# Editing a minibinder against MarR

The target is the multiple antibiotic resistance protein MarR from Acetobacteraceae.

Target sequence: MPIGSMYEMPGHLIRRAHQISGAIFTARLAGFDITSVQYAAMVAIASQPGIDATRLSDLIAFDRATLGGVLDRLEAKGLIARQPSRQDRRVKTITLTVDGSALLETVKDRVLAAQAEMMHSLSEAEQAQFIALLKKFVGRVPEED

Starting binder: MTQLKVFKLVLRVNAVMEAAGASWEDFEKVYKLFLRAHATDDPDELERVYQKLLVFYERYKNQ

Predicted structure:
Amino acid sequence: MPIGSMYEMPGHLIRRAHQISGAIFTARLAGFDITSVQYAAMVAIASQPGIDATRLSDLIAFDRATLGGVLDRLEAKGLIARQPSRQDRRVKTITLTVDGSALLETVKDRVLAAQAEMMHSLSEAEQAQFIALLKKFVGRVPEED
Amino acid sequence: MTQLKVFKLVLRVNAVMEAAGASWEDFEKVYKLFLRAHATDDPDELERVYQKLLVFYERYKNQ
């Protein structure tokens, strides 16, 4: 198939967008010793303190092997704490530490700037439309009665 | 090796591959290398990915 035809395929464009956004995020947060995957995990933990790893894996769409390594590194950095649940010791609950919460607040404006940079070639109207279309694209068709 | 250095190389590799008209298969391989680097901050794994990306860069940079 001609390269021009492949270049226009949605799958190719999605992969290119992922690579570009990853590079922008990493560049904007380079001084803070945190990866985008670590950041996503911390945001999810902040939104549901006491979440377990199974629910966290589902919430941020990472496989359990990848998530295990992410959590180990976050704990080693003192950014999260894990402890057995009082109700089921086989389950470990996860919370941000004071340092973890402080880091999220510290990088907040940098993350917003990275998101703005990802969109900078689009007008404000185009950005709004792009986000709406992405939400529609990634949304599931709910099962209805 | 850092994710940032790997990701910068990914962008350069895509640029030279696009200019050279690289196959879908090679774009797929580079994307899988990006995913490996995205999933880790281990410098040794990042170095392995970086070296594999250099193969694609050298293959296409002068075409």

All structures and binding effects here are computed predictions, and none of these binders has been made or tested.

## Step 1: E18Q

Q: What does E18Q do in the binder's first helix?

A: Predicted affinity rises, and the edit is kept. E18 rests against the target's Y7, whereas Q18 hydrogen-bonds to the target's R16. That bond may account for the gain.

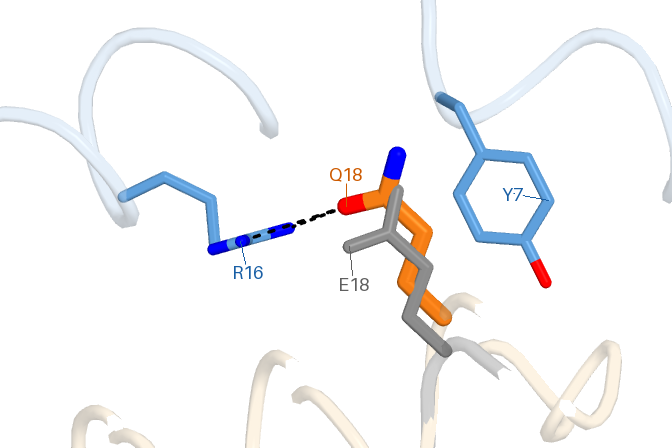
E18Q beside target Y7 and R16, with the old side chain gray, the new one orange and target residues blue. Each close-up shows one of several predicted models, with close polar atoms joined by dashes; the discussion ignores those that don't recur across predictions.

## Step 2: V30I and D41T

Q: How does V30I in the second helix fare with D41T in the following loop?

A: The modelled interface deteriorates sharply, so both are dropped. V30 only grazes target Q19, but D41 lies against target T35 and forms a salt bridge with R73. The variant has no reliable pose. Losing the charge is a plausible cause, though neither edit is tried alone.

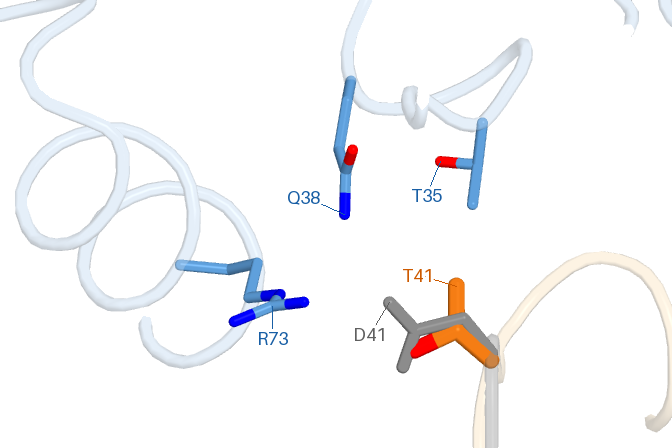
D41T overlaid on the earlier design's pose, with target T35, Q38 and R73.

## Step 3: Y31L

Q: What follows from Y31L, in the second helix?

A: Predicted affinity falls steeply, and Y31 stays. The tyrosine packs against target R15, H18 and Q19 and hydrogen-bonds to H18. Leucine has neither the broad ring nor the hydroxyl, which probably explains why no convincing complex emerges.

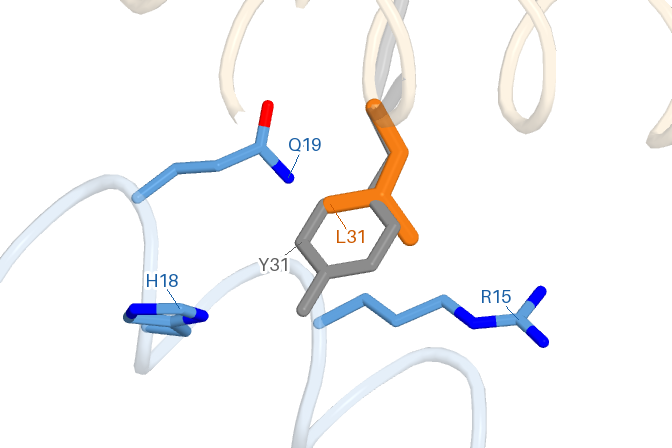
Y31L overlaid on the earlier design's pose, with target R15, H18 and Q19.

## Step 4: F7L

Q: How does F7L, in the first helix, compare with the best design so far?

A: Predicted affinity is about the same, and the edit is not adopted. F7 covers target G22, A23 and T26. Leucine keeps A23 and T26, while the binder's L11 picks up target Q19. A smaller hydrophobic side chain apparently suffices here.

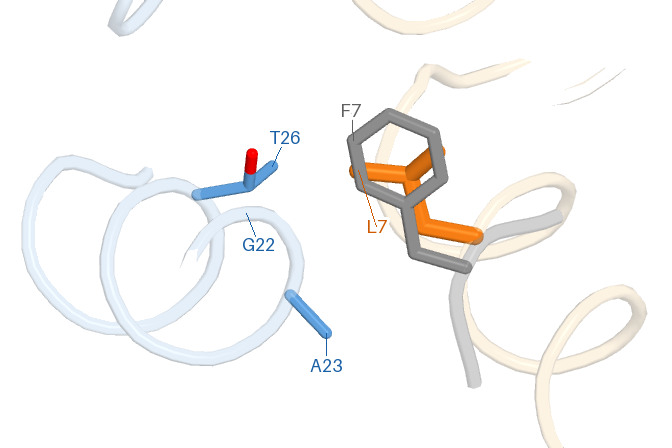
F7L with target G22, A23 and T26.

## Step 5: M17I

Q: What about M17I, further along that helix?

A: The two designs are roughly level by the score, so M17 remains. Either side chain only brushes target Y7, suggesting that this swap has little to act on. The binder's L11 again gains contact with target Q19.

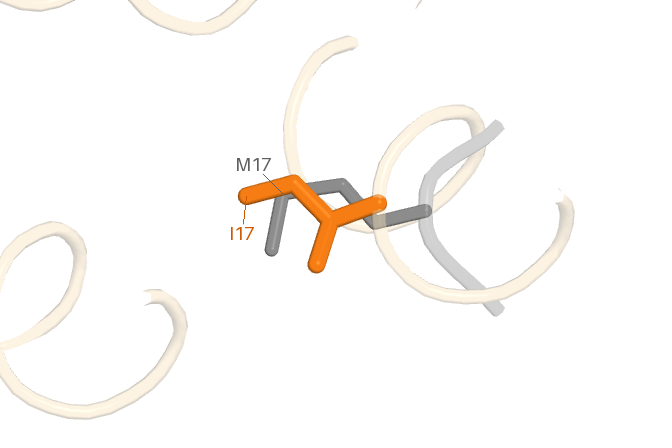
M17I, with no target residue near enough to be drawn.

## Step 6: L11G and G21Y

Q: What happens with L11G in the first helix and G21Y in the loop after it?

A: The pair is predicted to diminish binding greatly and is discarded. L11 packs against target I20 and A23, while G21 scarcely reaches target Y7. Glycine removes that hydrophobic packing and may loosen the helix, and tyrosine could strain the loop. Either might explain the lack of a dependable pose.

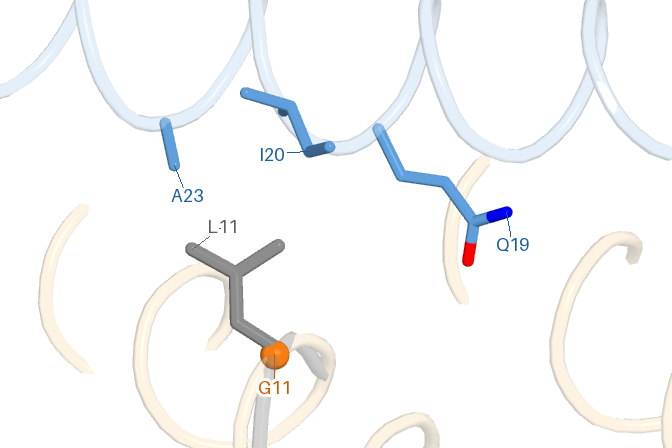
L11G overlaid on the earlier design's pose, with target Q19, I20 and A23.

## Step 7: L4Y and Y31F

Q: How do L4Y, near the binder's start, and Y31F work together?

A: They are far inferior by the score, and neither is kept. The model cannot place this binder with confidence. L4 sits on target T26 and A27, where tyrosine may be too bulky. Phenylalanine at 31 retains the ring but cannot hydrogen-bond through a hydroxyl to target H18. The two effects cannot be separated.

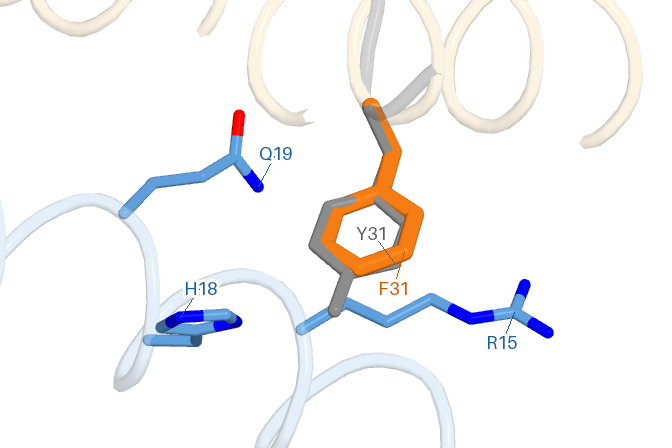
Y31F overlaid on the earlier design's pose, with target R15, H18 and Q19.

## Step 8: F7Y and L35F

Q: What comes of F7Y together with L35F in the second helix?

A: Predicted affinity is much lower, so the pair is set aside. F7Y adds a hydroxyl to the ring lying on target G22, A23 and T26, and L35F enlarges a residue that only skims target H18. Crowding at either site is possible, but no trustworthy pose is available to show it.

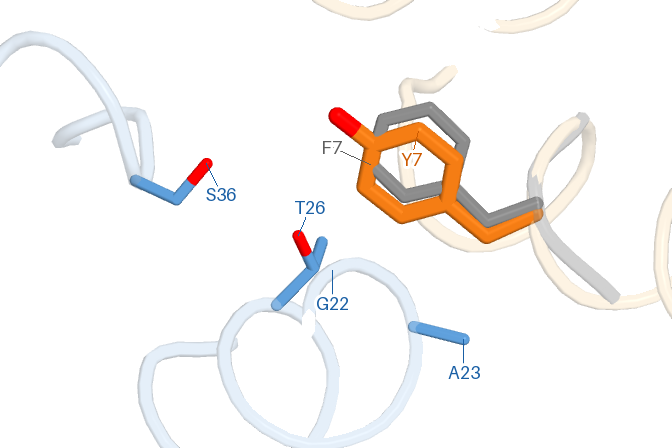
F7Y overlaid on the earlier design's pose, with target G22, A23, T26 and S36.

## Step 9: F7Y and D41A

Q: And if F7Y is combined with D41A?

A: The modelled interface deteriorates severely, and both edits are dropped. The binding mode is again uncertain. Alanine cannot maintain D41's salt bridge to target R73, so this loss cannot be pinned on the tyrosine alone.

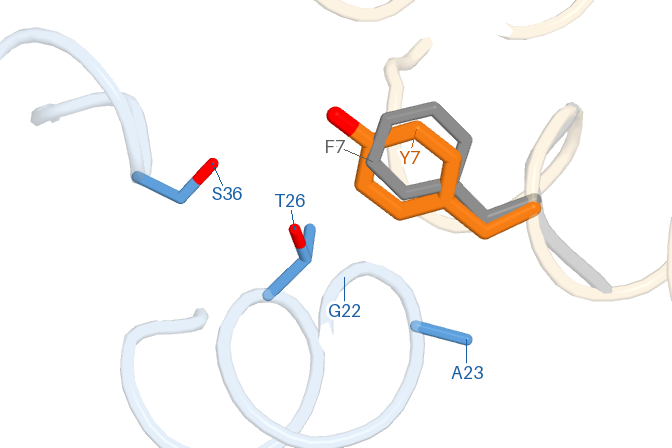
F7Y overlaid on the earlier design's pose, with target G22, A23, T26 and S36.

## Step 10: W24E and D44E

Q: What is the effect of W24E in the second helix and D44E in the third?

A: The modelled interface improves, and both edits carry forward. W24 packs against target M6, H12 and R15. Glutamate still touches M6 and H12, and adds a hydrogen bond to H12 and a salt bridge with R15. An acid seems to suit this basic patch. Binder position 44 has no lasting target contact before or after, making W24E the likelier, though unproven, contributor.

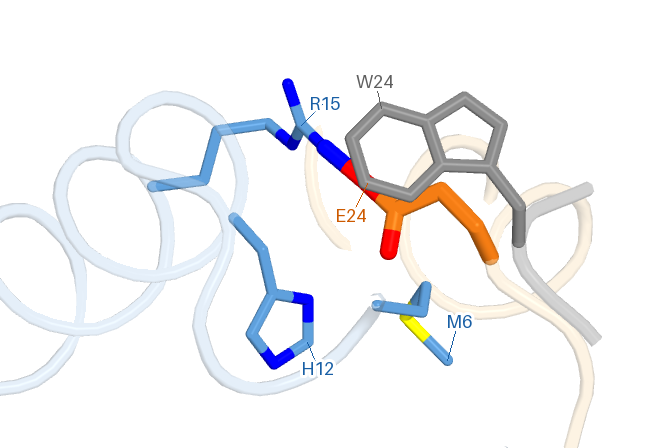
W24E with target M6, H12 and R15.

## Step 11: F7W

Q: What does F7W do by itself?

A: Predicted affinity falls a long way, with no credible pose, so F7 stays. The binder's helix probably lies close against the small target residues G22 and A23, leaving room for leucine or phenylalanine but not tryptophan. The tyrosine variants are consistent with such a size limit.

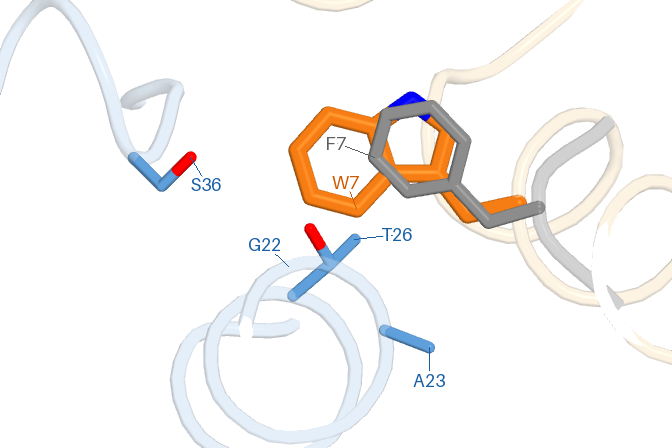
F7W with target G22, A23, T26 and S36.

## Step 12: E24R and D41S

Q: How does the binder respond to E24R and D41S?

A: Predicted affinity is far lower, and both acids are retained. In the best design so far, E24 pairs with target R15, and D41 pairs with target R73 and K77 despite the nearby negative charge of D33. Arginine at 24 would face a like charge, and serine at 41 cannot form salt bridges. Either change could be why the model finds no firm placement.

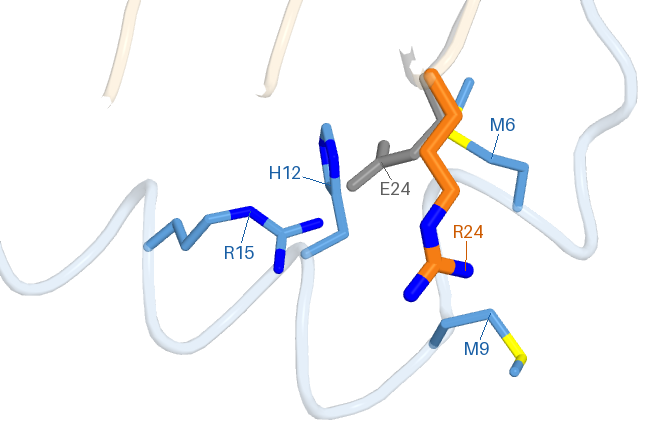
E24R overlaid on the earlier design's pose, with target M6, M9, H12 and R15.

## Step 13: H38D

Q: What does H38D change, late in the second helix?

A: It is predicted to boost binding and joins the best design so far. H38 hydrogen-bonds to target S36 and touches V37. Aspartate keeps the bond and gives up V37, while the binder's F34 gains contact with target G22. The shorter residue may let the helix settle closer, and its charge may suit the start of the target helix at S36.

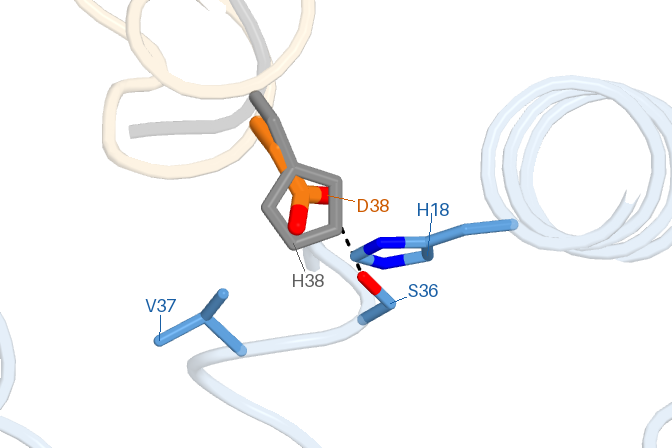
H38D with target H18, S36 and V37.

## Step 14: A15Q and Q18E

Q: What results from A15Q and Q18E, both in the first helix?

A: Predicted affinity is higher, and both are kept. Binder position 18 stays against target Y7, and its hydrogen bond to R16 becomes a salt bridge. Position 15 has no persistent target contact either way. The salt bridge may help, yet step 1 favored glutamine over a glutamate that lacked this bridge. The preference may depend on the intervening edits, or A15Q may contribute indirectly.

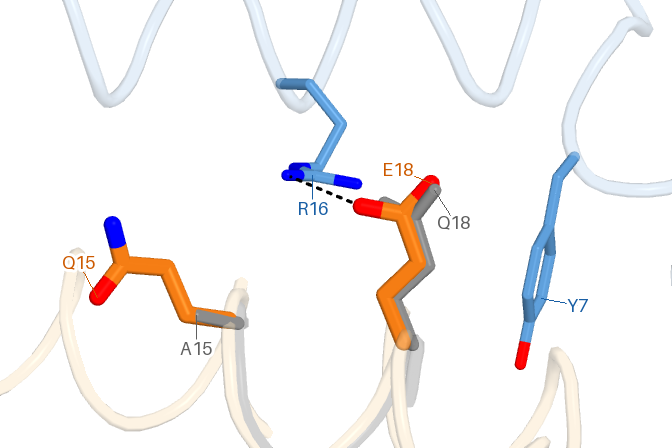
Q18E and A15Q, with target Y7 and R16.

## Step 15: Y31N and L35Q

Q: How do Y31N and L35Q fare in the second helix?

A: The variant is markedly inferior by the score and is not retained. N31 touches target R15 and hydrogen-bonds to Q19, but loses tyrosine's packing on H18 and Q19 and its bond to H18. Q35 loses leucine's faint contact with target H18.

Nearby contacts shift too: the hydrogen bond to target H12 passes from binder E24 to E18, E24 stops packing on H12, and binder F27 trades target R16 for M6. As in step 3, a smaller residue seems unable to replace Y31, although L35Q may share responsibility.

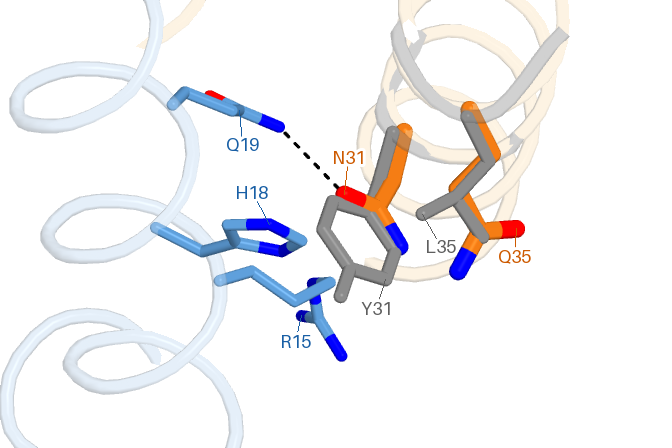
Y31N and L35Q, with target R15, H18 and Q19.

## Step 16: A22P and F34M

Q: What happens with A22P in the first loop and F34M in the second helix?

A: Predicted affinity falls heavily, and the pair is dropped. A22's backbone hydrogen-bonds to target Y7, and F34 lies across target H18, Q19 and G22. Proline could distort the loop, while methionine replaces a flat ring with a flexible chain. With no reliable pose, the cause remains open.

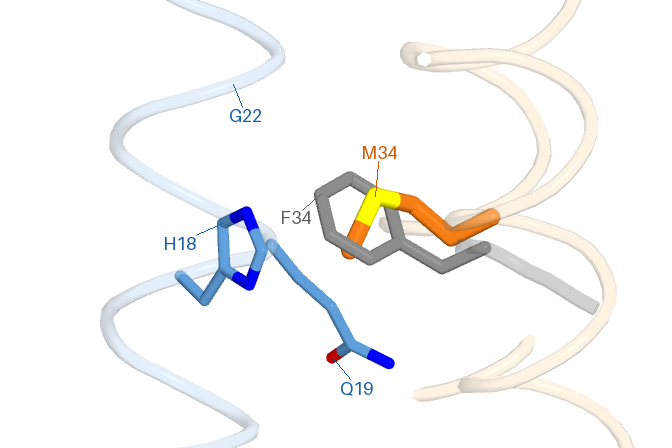
F34M with target H18, Q19 and G22.

## The resulting design

The best design overall comes from step 14 and differs from the start by A15Q, W24E, H38D and D44E. Its predicted affinity is much higher, and its interface is modelled with confidence.

Final binder: MTQLKVFKLVLRVNQVMEAAGASEEDFEKVYKLFLRADATDDPEELERVYQKLLVFYERYKNQ

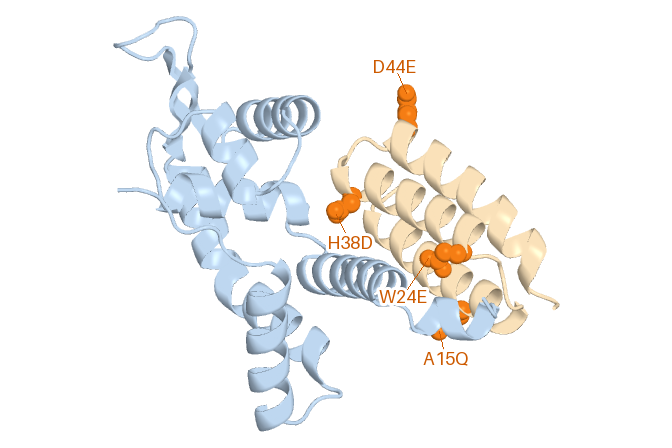
The final complex, with the target pale blue, the binder pale orange and side chains that differ from the start as orange spheres.

## What this target wants from a binder

The predictions favor hydrophobic packing along the target helix from H18 to A27, supplied by binder L4, F7, V10, L11 and F34. Position 7 accepts phenylalanine or leucine. Position 31 favors tyrosine, which both packs and hydrogen-bonds at target H18. Binder N14 bonds to target Q19, and F27 covers target Y7, H12 and R16, though neither is varied here.

Around this core, the predictions favor acids: binder E24 at target H12 and R15, D38 at S36, and D41 at R73 and K77. Position 18 does well with glutamine or glutamate when it engages target R16.

The clearest edits to avoid are tryptophan at binder position 7 and leucine at 31. Paired edits also warn, less conclusively, against tyrosine at 7, other replacements of Y31, a positive charge at 24, removing the acid at 41, stripping away L11 and disturbing the loop near target Y7.